# Reshaping a minibinder against a KilAC domain

The surface covered by this binder had two main parts: a short loop with helix on either side, and the target's C-terminal helix. The target was a phage antirepressor KilAC domain-containing protein from Eubacteriales, and the binder a helical miniprotein of 76 residues.

Target sequence: MNQIASSKNSLLVREVAKVISKSNGIIIGEKRLYEKLRVWGLVFKNSTEPKQFAVEKGYLETVEGTRETSTGVFTYRTTRVTGKGQEYILKRLLKEEEEQLSMLS

Starting binder: QSEEEAKEFQKLYLELEKKYGEGEALAAAQAIFRLIEKDPEKALEFLEEFEKEYPEEGYAKLIKFLKKLAEEKIAQ

Structure prediction before any mutation:
Amino acid sequence: MNQIASSKNSLLVREVAKVISKSNGIIIGEKRLYEKLRVWGLVFKNSTEPKQFAVEKGYLETVEGTRETSTGVFTYRTTRVTGKGQEYILKRLLKEEEEQLSMLS
Amino acid sequence: QSEEEAKEFQKLYLELEKKYGEGEALAAAQAIFRLIEKDPEKALEFLEEFEKEYPEEGYAKLIKFLKKLAEEKIAQ
Repeated sequence: MNQIASSKNSLLVREVAKVISKSNGIIIGEKRLYEKLRVWGLVFKNSTEPKQFAVEKGYLETVEGTRETSTGVFTYRTTRVTGKGQEYILKRLLKEEEEQLSMLS
Repeated sequence: QSEEEAKEFQKLYLELEKKYGEGEALAAAQAIFRLIEKDPEKALEFLEEFEKEYPEEGYAKLIKFLKKLAEEKIAQ
């Protein structure tokens, strides 16, 4: 499996969810994090594809890879979260928690 | 918060998510759980409001767990 490029310290969305869960005690998995990214306008609805805004801001990136099969070589695209994107996601999740508490008072 | 407490919270959280789906109740419960370490008395105030807003019996176990944690932290 060949990858063309990725930014330093980038992670898969699944990996980001694990890091945030372990280091901050926020229960969030890959599916739920993607839903957040879609609601926040960083990923297309019903997709894992980053929107242009997210790429331009340096939050998300798409990394292409290749895979050899018995019928030939095909390419695939994977969404990764940059270090800047990881920081943004965490800050936004914490802000949403504060908003949830304020709604109870 | 201990790893054991976090694992128990996650277990209860996921059981309720399966039963009721993802939503504002579970988001609020997570926020209350995280607040216990910083301000357990305020966490109890929020939990009292949570109980009023979400009176469903299915939340009773989660509410009891969070109250216990907050009360234990206050007693320290």

All structures and binding effects here were computed, not measured, and may be mistaken. Each round altered the template, meaning the best design so far, and was compared with it. Residues belong to the binder unless labelled as the target's.

## Round 1: A27I

A27, in helix 2, rested against target Q100. With A27I, the binder was predicted to bind much more tightly, and this became the template. Isoleucine reached both E97 and Q100 of the target, while Q30 gained a hydrogen bond to target E97 and F50 met target L104. The larger side chain probably filled space along the target's helix that alanine had left empty.

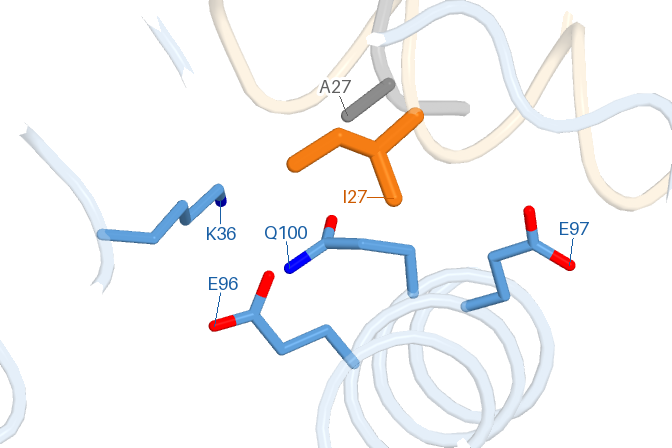
A27I near target E97 and Q100, with the old side chain gray, the new one orange and target residues blue. In every panel, a dashed line is a polar contact in that particular model; only those that persist from model to model count as bonds in the text.

## Round 2: Q30I and F46Y

Q30 touched target I26 and hydrogen-bonded to target E97 and the backbone of target I27. F46, in helix 3, lay against target L101 and L104. Together, Q30I and F46Y were predicted to be very harmful. Y46 kept both leucine contacts, but I30 only grazed the target, and E17 lost its salt bridge to target R32. Isoleucine's side chain cannot hydrogen-bond, which made position 30 the likelier cause.

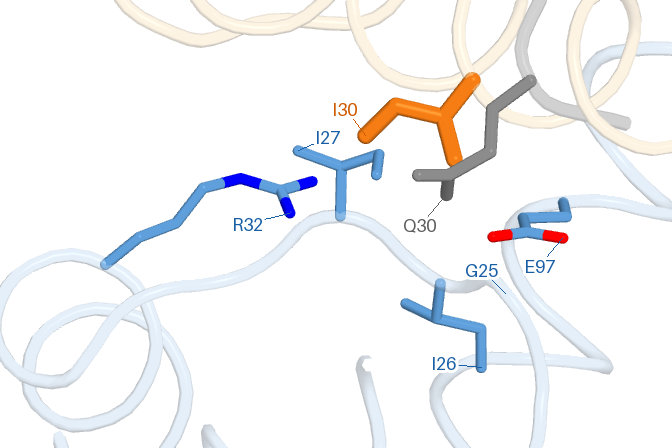
Q30I beside target I26, I27 and E97.

## Round 3: E24P and E53K

E24 leaned on target Q100, and E53 just brushed target L104. The design with E24P and E53K was predicted to bind more tightly and became the template. P24 made little contact, whereas K53 lay against target L104 and hydrogen-bonded to the backbone of target M103. Removing two negative charges near the target's glutamate-rich helix may also have helped, though neither substitution was tested alone.

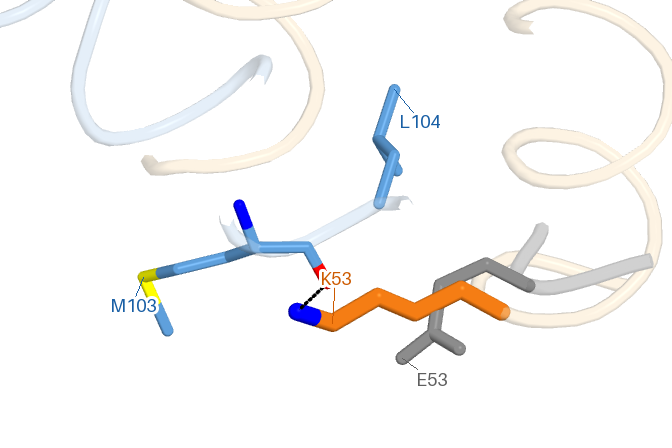
E53K next to target M103 and L104.

## Round 4: A31Y

A31, in helix 2, sat against target E97 and L101. A31Y was predicted to weaken binding greatly. The variant could not be placed on the target with confidence, perhaps because the helices met too closely here to admit a ring.

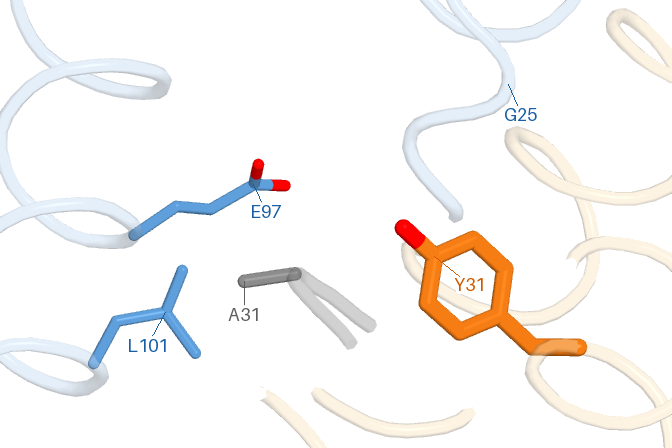
A31Y laid onto the earlier design's pose, near target E97 and L101.

## Round 5: Y54L

The loop residue Y54 made only glancing contact with target Q100 and L104. Y54L was predicted to be harmful. Leucine had no stable contact with the target, but so small a loss does little to explain the result.

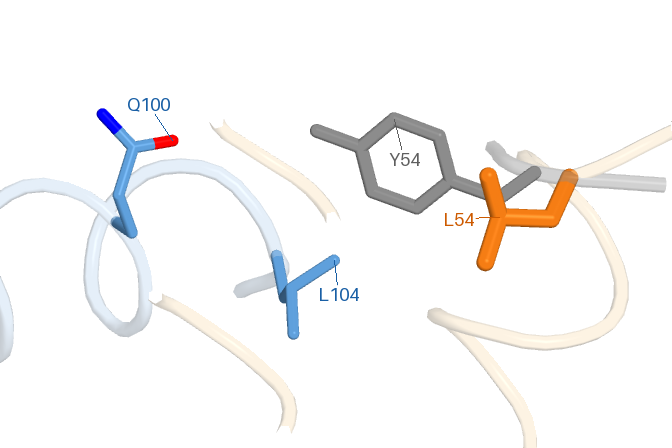
Y54L with target Q100 and L104.

## Round 6: Q10K, E22P and F46Y

Q10, in helix 1, touched target I27, the loop residue E22 formed salt bridges with target R32 and K36, and F46 covered target L101 and L104. Combining Q10K, E22P and F46Y was predicted to be helpful, and all three entered the template. K10 and Y46 kept the same partners, and P22 lay against target R32 without the salt bridges. Proline may have stiffened the loop, but the contacts offered no clear explanation. Tolerance of Y46 here pointed further toward Q30I as the problem in round 2.

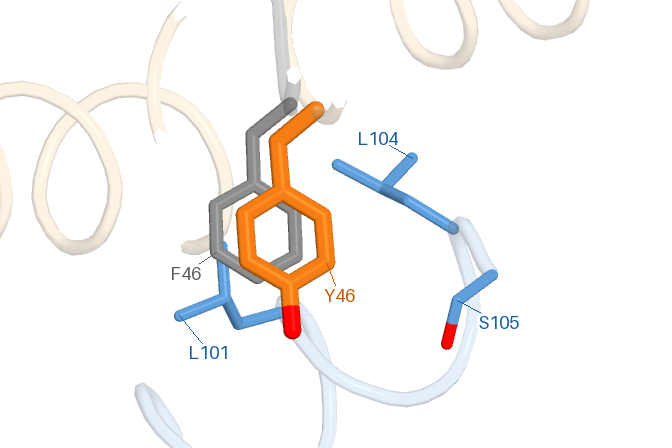
F46Y beside target L101, L104 and S105.

## Round 7: E17F, Q30F and A31K

E17, in helix 1, paired with target R32, Q30 hydrogen-bonded to target I27 and E97, and A31 met target E97 and L101. With E17F, Q30F and A31K, the binder was predicted to bind far more weakly. No reliable binding position emerged. Lost polar partners or crowding at position 31 could each have been responsible.

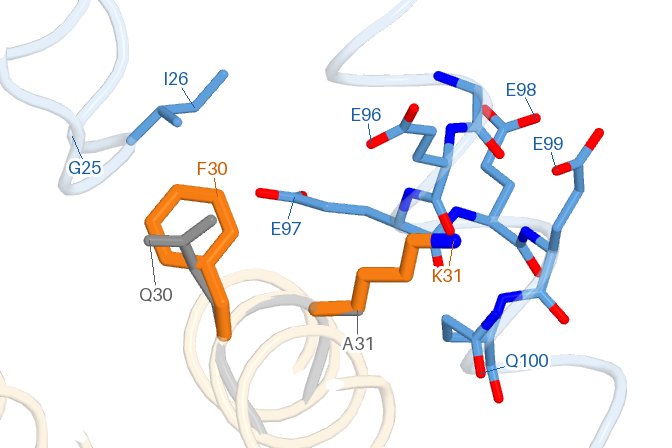
Q30F and A31K laid onto the earlier design's pose, near target G25, I26 and E97.

## Round 8: Y46V and K53Y

Y46 spanned target L101 and L104, and K53 also touched target L104. Y46V with K53Y was predicted to be very harmful, leaving the binder's placement uncertain. Valine may have been too short to cover the leucines, although the change at position 53 could have mattered as much.

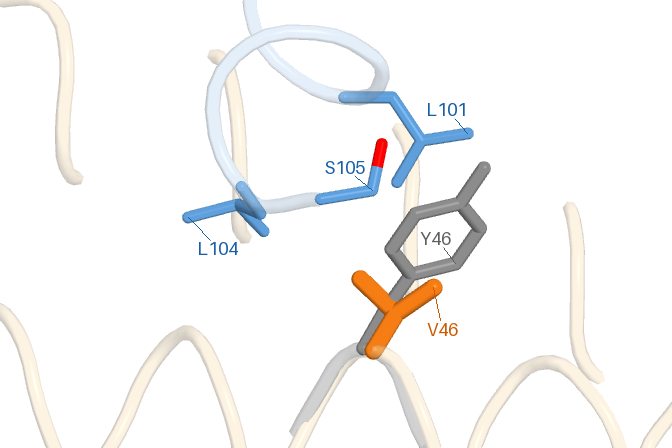
Y46V laid onto the earlier design's pose, by target L101 and L104.

## Round 9: E17W, A28V and Y46W

E17 formed a salt bridge with target R32, A28 in helix 2 touched target Q100, and Y46 met target L101 and L104. Much weaker binding was predicted for E17W, A28V and Y46W together. The modelled complex was unreliable. All three added bulk and one removed a charge pair, so no single cause could be identified.

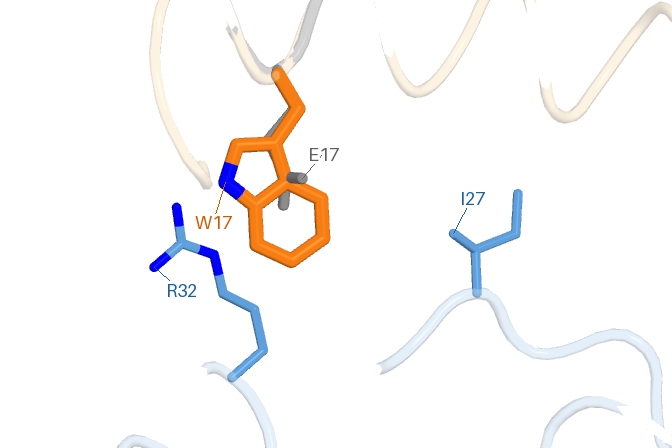
E17W laid onto the earlier design's pose, near target I27 and R32.

## Round 10: P22K, I27Y and K53H

P22 touched target R32, I27 lay along target E97 and Q100, and K53 met target L104. The combination of P22K, I27Y and K53H was predicted to bind far more weakly, with no dependable arrangement of the two chains. Lysine might have been repelled by target R32, and tyrosine might have overfilled the space that suited isoleucine.

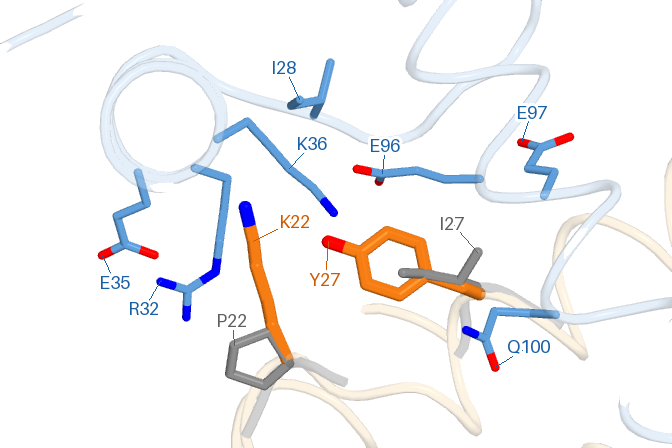
I27Y and P22K laid onto the earlier design's pose, with target R32, K36, E97 and Q100.

## Round 11: Q30N, E49L and A60K

Q30 hydrogen-bonded to target E97 and the backbone of target I27. E49, in helix 3, touched target L104, while A60, in helix 4, had no lasting target contact. Q30N, E49L and A60K were jointly predicted to tighten binding and were carried forward. N30 hydrogen-bonded to the backbone of both G25 and I27 of the target, L49 lay against target L104 and S105, and K60 stayed clear. The shorter amide plausibly fitted the loop better, and leucine offered a more nonpolar partner for target L104, but their contributions were not separated.

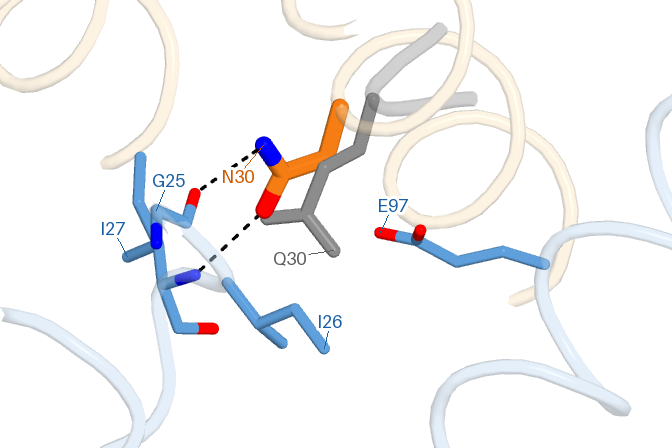
Q30N beside target G25, I26, I27 and E97.

## Round 12: K10F and F50Y

K10 rested on target I27, and F50, in helix 3, on target L104. The pair K10F and F50Y was predicted to be very harmful. The binder shifted: F10 met target L94 and E98, Y50 had no stable contact, and N30 lost its bond to target G25. Either the new ring at position 10 or the added hydroxyl at position 50 may have disturbed the fit.

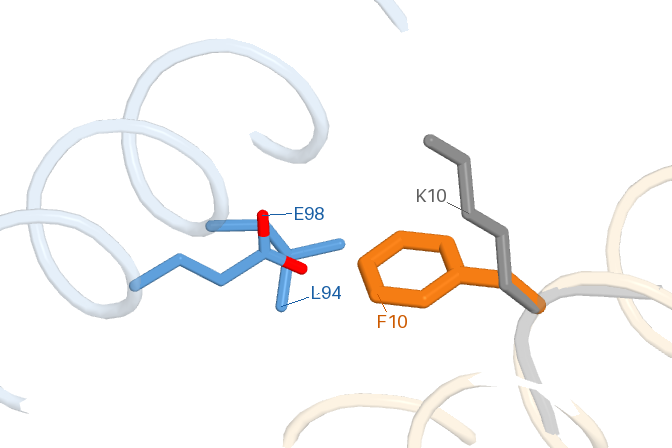
K10F near target L94 and E98, with the old binder laid onto the new pose.

## Round 13: A31R, R34N and K53M

A31 met target E97 and L101. R34, in helix 2, formed a salt bridge with target E97 and a hydrogen bond to the backbone of target N24, while K53 bonded to the backbone of target M103. Introducing A31R, R34N and K53M was predicted to weaken binding sharply. The binder could not be confidently positioned, possibly because position 31 was crowded while two charged anchors were removed.

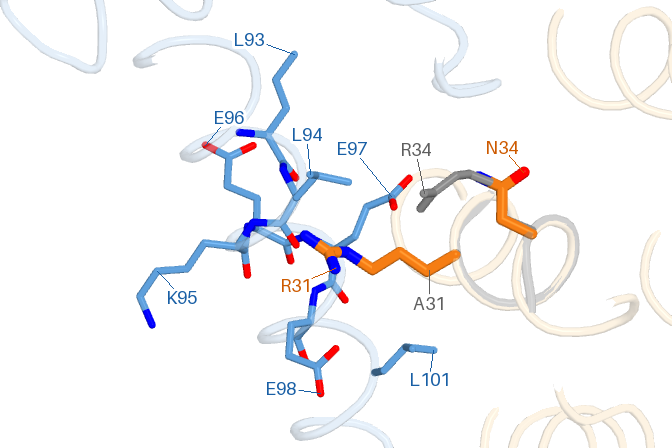
A31R and R34N laid onto the earlier design's pose, near target L94, E97 and L101.

## Round 14: N30A and R34H

N30 held the backbone of target G25 and I27, and R34 linked target N24 and E97. The variant with N30A and R34H was predicted to bind much more weakly. A30 only skimmed target E97. H34 hydrogen-bonded to target E97 and the backbone of target G25, which apparently could not make up for the lost salt bridge and asparagine bonds.

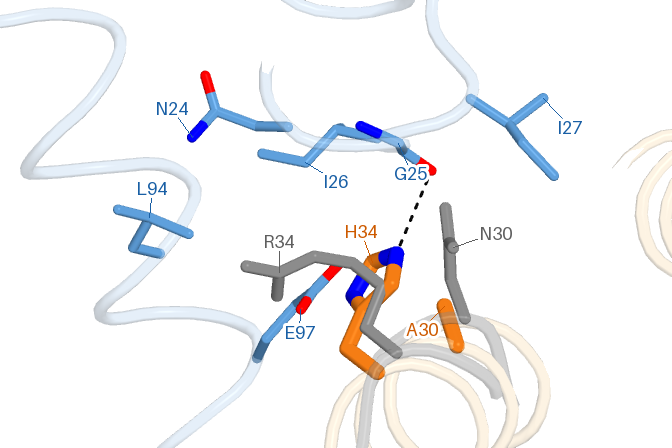
R34H and N30A with target N24, G25, I27 and E97.

## Round 15: E17F, A31D and K53F

E17 paired with target R32, A31 sat against target E97 and L101, and K53 contacted target M103 and L104. E17F, A31D and K53F together were predicted to be very harmful, and no trustworthy complex resulted. Aspartate would have brought a negative charge beside target E97, while neither phenylalanine could reproduce the polar interaction it replaced.

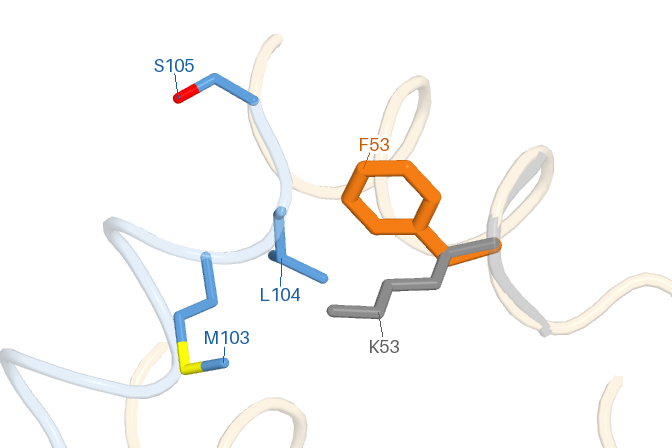
K53F laid onto the earlier design's pose, near target M103, L104 and S105.

## Round 16: N30Y and Y54I

N30 bonded to the backbone of target G25 and I27, while Y54 grazed target Q100 and L104. Far weaker binding was predicted with N30Y and Y54I. Y30 hydrogen-bonded to the backbone of target G25 and I26 but not I27, and I54 had no stable contact. P22, A28 and R34 each lost a contact, suggesting that the ring displaced its neighbours. Replacing Y54 had also been unfavorable in round 5, so both may have contributed.

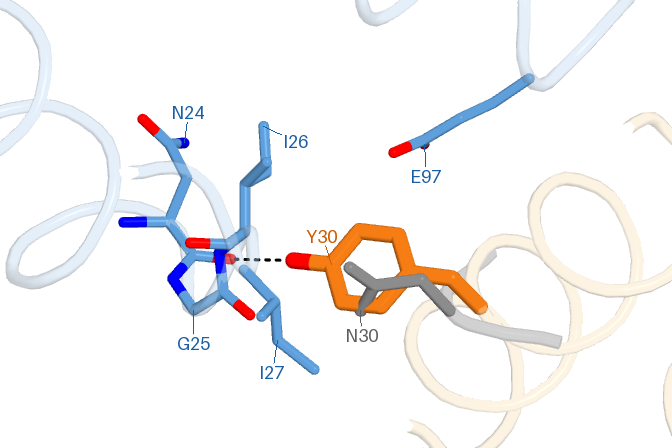
N30Y beside target G25, I26, I27 and E97.

## Round 17: K61P

K61, in helix 4, had no persistent contact with the target. K61P was predicted to be harmless but brought no gain, so the template was retained. Proline likewise stayed off the interface, which probably explained the lack of effect.

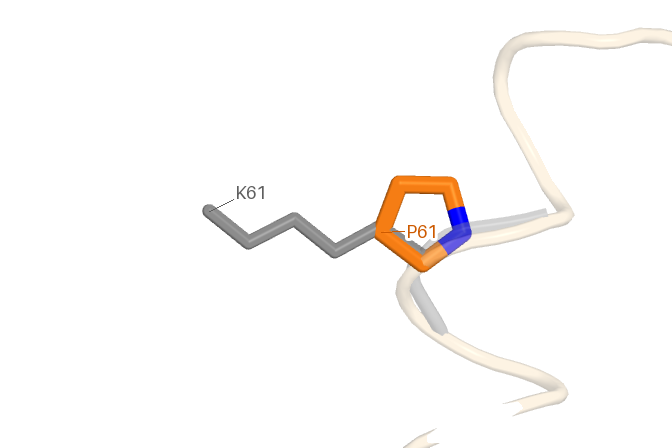
K61P, with no target residue close enough to be drawn.

## The resulting binder

The best design came from round 11 and carried Q10K, E22P, E24P, A27I, Q30N, F46Y, E49L, E53K and A60K. It was predicted to bind much more tightly than the starting binder, with a confidently modelled interface.

Final binder: QSEEEAKEFKKLYLELEKKYGPGPALIAANAIFRLIEKDPEKALEYLELFEKKYPEEGYKKLIKFLKKLAEEKIAQ

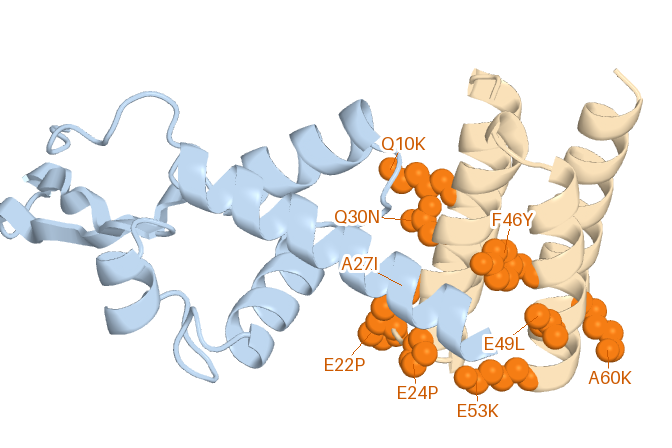
The final complex, with the target pale blue, the binder pale orange and side chains that differ from the start as orange spheres.

## What this target wants

Along the target's C-terminal helix, the predictions favored close nonpolar packing: isoleucine at position 27 against target E97 and Q100, a small alanine at 31, and Y46, L49 and F50 around the target's leucines. A27I was the only gain traced to a single substitution.

At the target's loop, they favored a small amide at position 30 that could bond to the backbone, with F9, K10 and Y13 covering target I27. The preferred designs also kept E17 opposite target R32, R34 opposite target E97 and K53 by the backbone of target M103, though these were only changed in combinations.

The predictions argued against bulk or charge at position 31, nonpolar or aromatic residues at 30, and aliphatic replacements for Y54. Aromatic rings in place of the charged anchors appeared only in variants predicted to bind far more weakly.